Student: Which surface of the target does this binder cover?

Tutor: The target is SUF system FeS cluster assembly SufBD core domain-containing protein. The 73-residue minibinder lays its second strand along the target's N-terminal strand, while its first helix covers a largely hydrophobic patch formed by target strands and a helix. All the structures and binding outcomes we discuss are computed predictions rather than measurements.

Student: Here is the target sequence: MRYNSILVAVKGTNIDVGSRVFLDAKNTRTEIVSRAITTGGNITARGYIEGNAADVKGHLECRGLILGETGTIYAIPELKGNLAGIDLSHEAAVGKIAEEEVEYLMARGLTKEEATAAIVRGFLRVDIEGLPPMLSEELKKAVAASEQDVM

And here is the starting binder, our first reference: SHPYIVKIILLLARLLLVALGMSGKKKVRTMRRIVRMMKKNVRKAQKDGVDVSLDVTLDDKGTLALILQTKDA

Binder Gly62, in the second strand, only grazes target Val10. What would you anticipate for binding with p.Gly62Phe?

Tutor: A predicted decline. The ring makes hardly any contact with Val10 either, so the contacts don't explain it. Perhaps the backbone here needs glycine's flexibility.

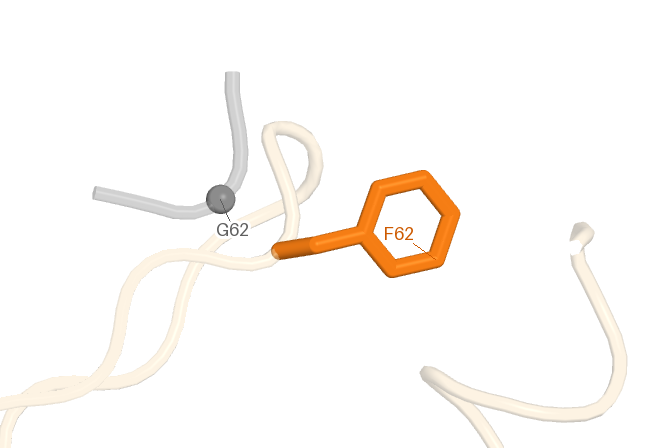
Close-up of p.Gly62Phe, with the old residue gray and the new one orange; target residues, blue in close-ups, are too distant to appear. Throughout, dashed lines are the polar contacts of just the one model drawn; the text follows the consensus of the predictions, so the two can differ.

Student: Binder Leu68 rests against target Ile6, and their backbones share a hydrogen bond. Does the p.Leu68Gly mutant hold on as well as the reference?

Tutor: Yes, about as well, by prediction. The packing disappears but the backbone bond survives, which suggests that strand pairing matters more here than the side chain.

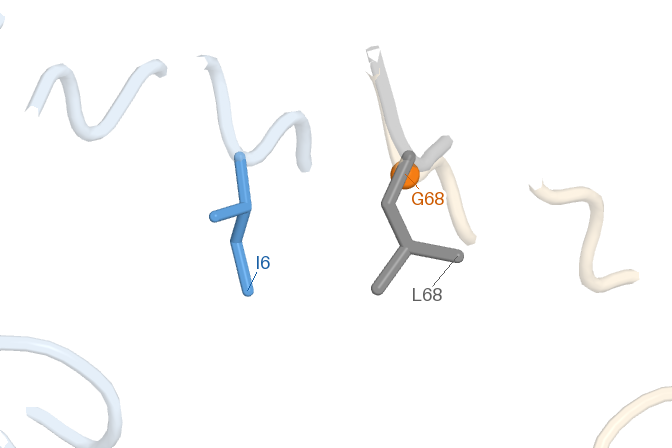
The change p.Leu68Gly beside target Ile6.

Student: Further along that strand, Lys71 lies against target Met1 and Tyr3. Quick check on p.Lys71Val: gain, loss, or wash?

Tutor: A computed wash. Valine touches the same two residues, so lysine's length and positive charge seem dispensable.

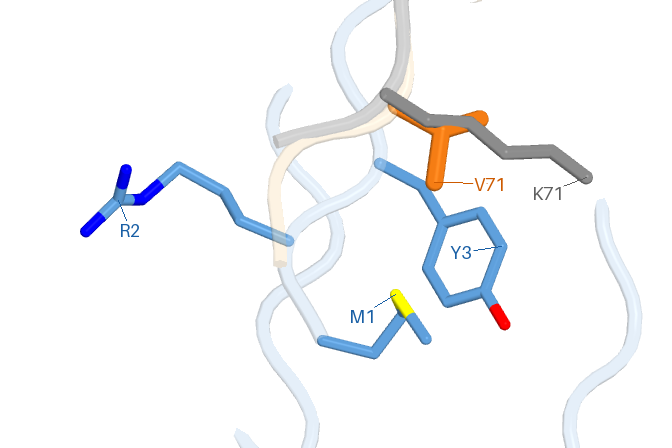
The change p.Lys71Val with target Met1, Arg2 and Tyr3.

Student: In the binder's first helix, Leu12 contacts target Ile6 and Val8. Suppose I say p.Leu12Phe would impair recognition. True?

Tutor: True, predicted recognition is far worse. Phenylalanine keeps both contacts and reaches target Ile37, but the binder shifts position. The rigid ring is probably too bulky for the space that leucine fills.

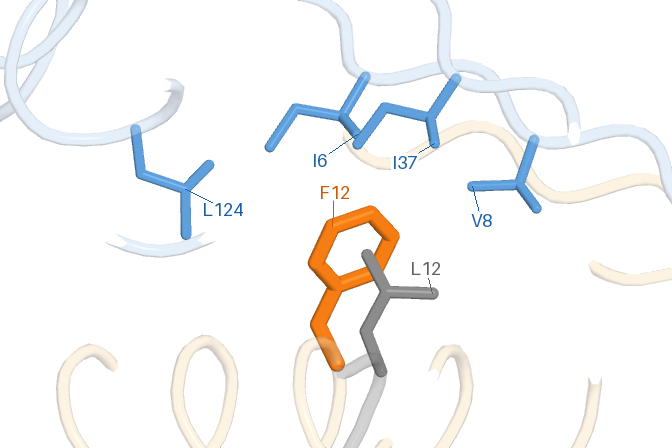
The change p.Leu12Phe among target Ile6, Val8, Ile37 and Leu124.

Student: One helical turn on, Leu16 touches target Ile37 and Val120. Where does p.Leu16Gln belong: stronger binder, weaker binder, or no change?

Tutor: Weaker binder, as modelled. Glutamine keeps Ile37 and trades Val120 for target Val8. Burying an amide among these nonpolar side chains likely costs hydrogen bonds to water without replacing them.

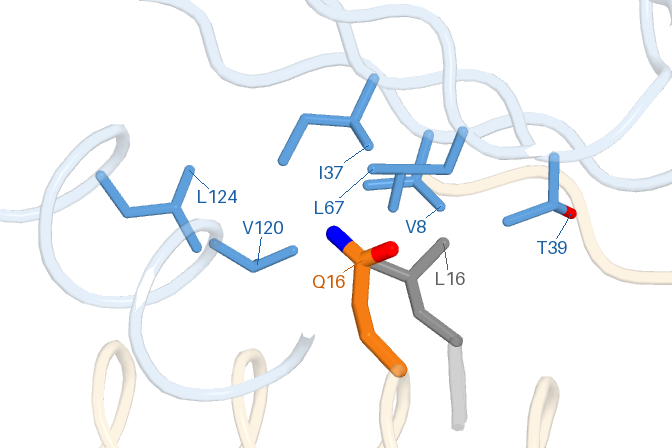
The change p.Leu16Gln near target Val8, Ile37 and Val120.

Student: On the binder's strand, Ala65 sits against target Ile15. What would you expect from p.Ala65Leu?

Tutor: A decline in predicted binding. Leucine still touches Ile15, but binder Ile67 loses its contact with target Val17. Residues two apart on a strand point the same way, so the larger side chain may crowd its neighbor.

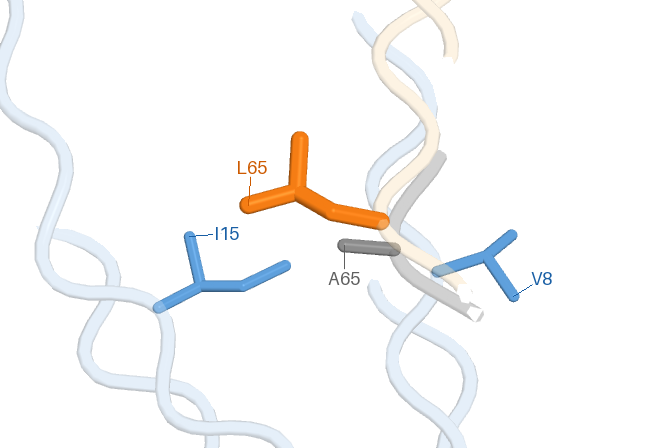
The change p.Ala65Leu with target Val8 and Ile15.

Student: Leu17, on the binder's helix, meets Thr116 and Ala117 on the target's helix. Does p.Leu17Asn hold on as well as before?

Tutor: Yes, the predicted hold is about equal. Asparagine gives up both contacts and touches target Glu113 instead. This spot may be exposed enough to water to accept a polar group.

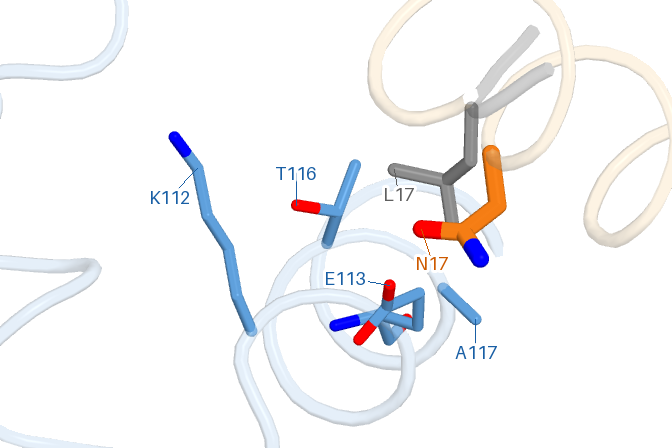
The change p.Leu17Asn facing target Lys112, Glu113, Thr116 and Ala117.

Student: Back to binder Leu16, against target Ile37 and Val120. Is p.Leu16Ile a gain, a loss, or a wash?

Tutor: A predicted gain, and this mutant becomes the reference. Isoleucine contacts target Val8 and Ile37, just as glutamine does, so the partners alone can't explain it. Presumably it helps to stay hydrophobic while branching closer to the backbone, a shape that may fit better than leucine's.

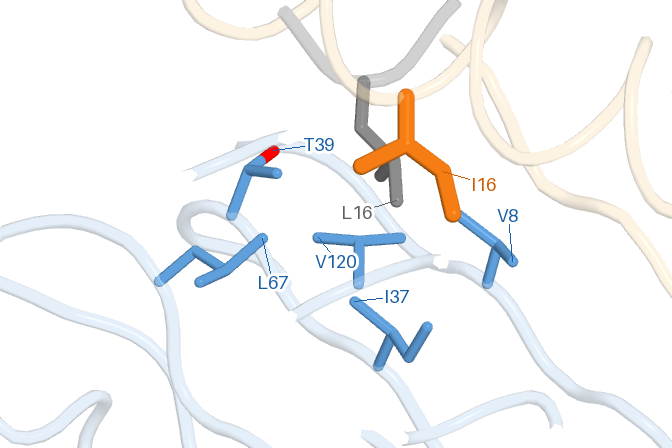
The change p.Leu16Ile near target Val8, Ile37 and Val120.

Student: Gln69, in the binder's strand, lies against target Ser5 and hydrogen bonds to it. True or false: p.Gln69Glu would impair recognition?

Tutor: False; predicted recognition stays steady. Glutamate remains against Ser5 without the hydrogen bond. That bond probably adds little, as is common where water competes for the same groups.

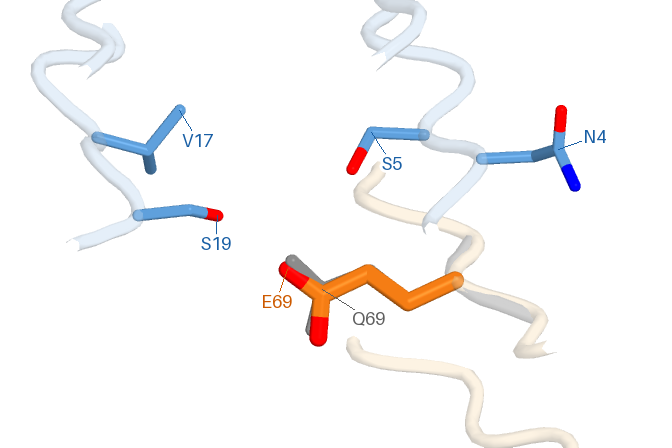
The change p.Gln69Glu with target Asn4, Ser5, Val17 and Ser19.

Student: Binder Leu68 still has its packing and backbone bond with target Ile6. Would you sort p.Leu68Met as stronger, weaker, or unchanged?

Tutor: Essentially unchanged in the prediction. Methionine preserves both interactions. Since glycine is tolerated too, the backbone appears to do the work here.

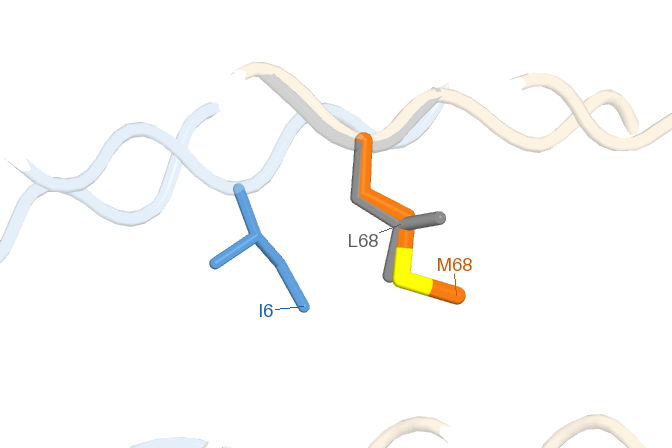
The change p.Leu68Met beside target Ile6.

Student: At the end of the binder's strand, Asp72 pairs its backbone with target Arg2 and hydrogen bonds to target Asn4. What do you anticipate for p.Asp72Glu?

Tutor: Essentially no change in computed binding. The longer acid loses the bond to Asn4 but retains the backbone pairing, which seems to be enough.

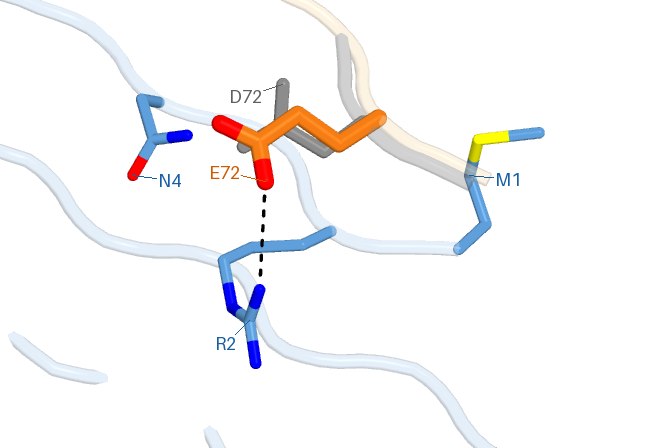
The change p.Asp72Glu with target Met1, Arg2 and Asn4.

Student: Return to binder Leu17, against target Thr116 and Ala117. Does p.Leu17Val keep the same grip?

Tutor: Yes, much the same, as modelled. Valine keeps both and adds target Glu113. Elsewhere, binder Ala13 gains contact with target Val120, while binder Ala65 loses target Thr13. These small adjustments may offset one another.

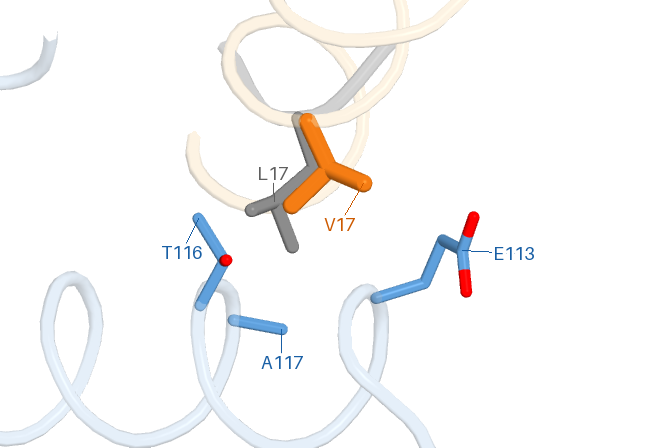
The change p.Leu17Val facing target Glu113, Thr116 and Ala117.

Student: From that same leucine and its two contacts, is p.Leu17Ile a gain, loss, or wash?

Tutor: A predicted wash. Isoleucine also touches target Glu113, Thr116 and Ala117. The swap that helps at binder position 16 does little next door, suggesting that this surface is less selective about shape.

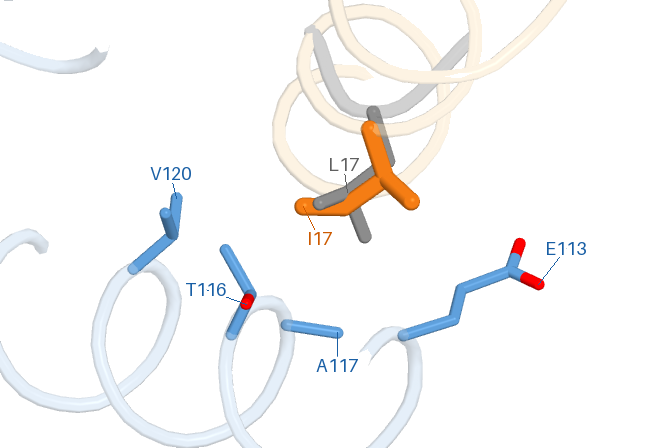
The change p.Leu17Ile facing target Glu113, Thr116, Ala117 and Val120.

Student: Early in the binder's second strand, Thr63 contacts target Thr13. Suppose I say p.Thr63Gln would impair recognition. True?

Tutor: Not true; recognition is predicted to improve, so the reference now carries both Ile16 and Gln63. Glutamine rests on Gly12 in a target loop instead. Its longer polar side chain may suit the exposed backbone there, though no hydrogen bond from it appears to support that idea.

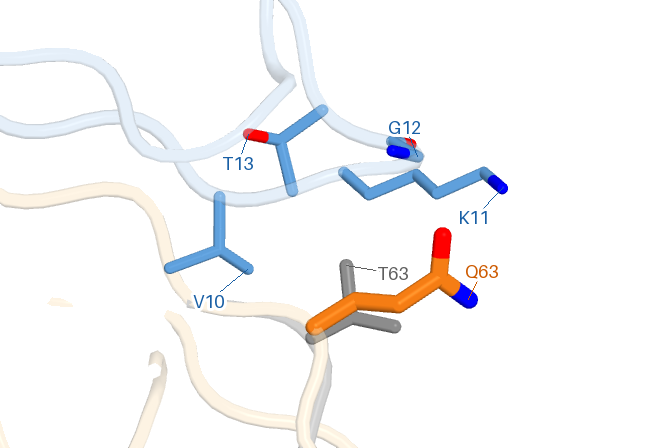
The change p.Thr63Gln beside target Val10, Lys11, Gly12 and Thr13.

Student: In this reference, Ile9 on the binder's helix touches target Ile6, Leu124 and Val126. Which bin for p.Ile9Met: stronger, weaker, or no change?

Tutor: No real change is predicted. Methionine keeps all three partners. Binder Leu12 trades target Val8 for Leu124, and binder Ile16 picks up target Val120. The hydrophobic cluster apparently accommodates a flexible replacement without benefiting.

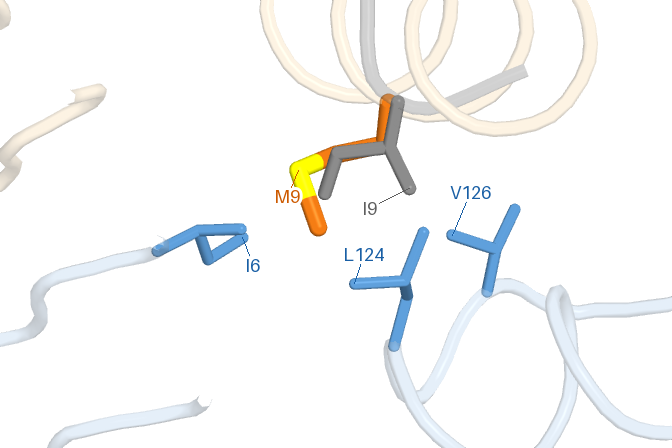
The change p.Ile9Met among target Ile6, Leu124 and Val126.

Student: Binder Asp72 still bonds to target Arg2 and Asn4. With Gln63 in place, what would you expect from p.Asp72Glu?

Tutor: Essentially the same predicted binding. Again the backbone bond to Arg2 stays and the Asn4 bond goes. Binder Lys71 also loses touch with target Met1, so these peripheral contacts seem to count for little.

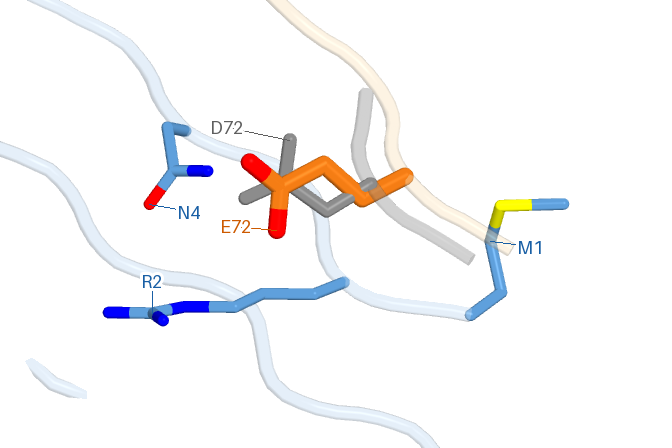
The change p.Asp72Glu near target Met1, Arg2 and Asn4.

Student: Binder Ala73, just beyond the strand, only brushes target Met1. Does p.Ala73Ser hold on as well?

Tutor: Yes, about as well, according to the prediction. Serine scarcely reaches Met1 either, and its hydroxyl probably just faces water.

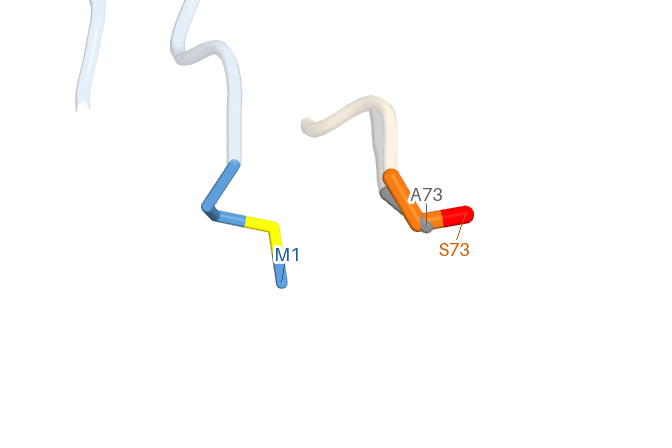
The change p.Ala73Ser beside target Met1.

Student: In the binder's helix, Leu12 sits against target Ile6 and Val8. Quick check on p.Leu12Trp: gain, loss, or wash?

Tutor: A large predicted loss. This mutant cannot be placed reliably on the target, so there are no new contacts to trust. Together with phenylalanine, it suggests that the site has too little room for an aromatic ring.

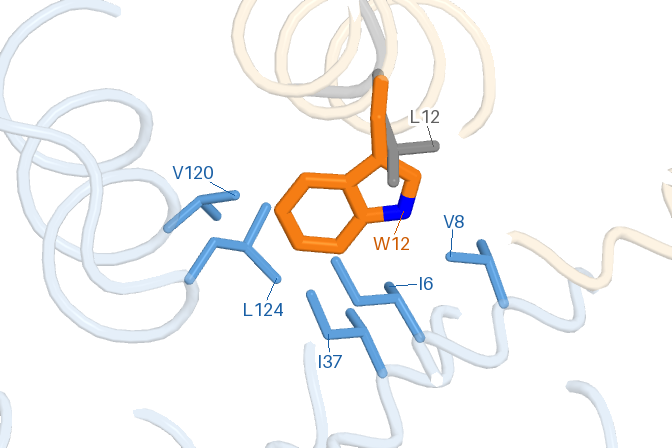
The change p.Leu12Trp, overlaid on the reference pose, with target Ile6, Val8, Ile37, Val120 and Leu124.

Student: Which design ranks best overall?

Tutor: The one carrying p.Leu16Ile and p.Thr63Gln. It is predicted to bind far better than the start, and its interface is modelled with confidence. Its sequence is: SHPYIVKIILLLARLILVALGMSGKKKVRTMRRIVRMMKKNVRKAQKDGVDVSLDVTLDDKGQLALILQTKDA

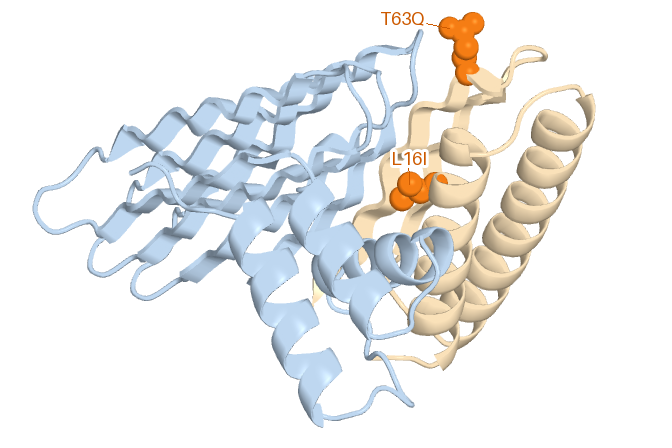
The whole final complex, with the target pale blue, the binder pale orange, and the side chains from p.Leu16Ile and p.Thr63Gln as orange spheres.

Student: So what does this target want from a binder?

Tutor: The predictions favor a paired strand beside a closely fitting hydrophobic helix. Binder residues 64, 66, 68, 70 and 72 make backbone hydrogen bonds with target Val10, Val8, Ile6, Asn4 and Arg2, respectively. Along that strand, glycine is favored over phenylalanine at 62, glutamine over threonine at 63, and alanine over leucine at 65, next to where binder Ile67 covers target Leu7, Ile15 and Val17.

On the binder's helix, Ile9, Leu10, Leu12, Ile16, Leu17 and Leu20 form the contact face. Of those varied, the selective ones face target Val8: position 12 favors leucine, and position 16 favors isoleucine. Binder positions 9, 17, 68, 69, 71, 72 and 73 tolerate the replacements tried, with no clear gain. The predictions argue against added bulk at 62 or 65, a polar side chain at 16 and, above all, an aromatic ring at 12.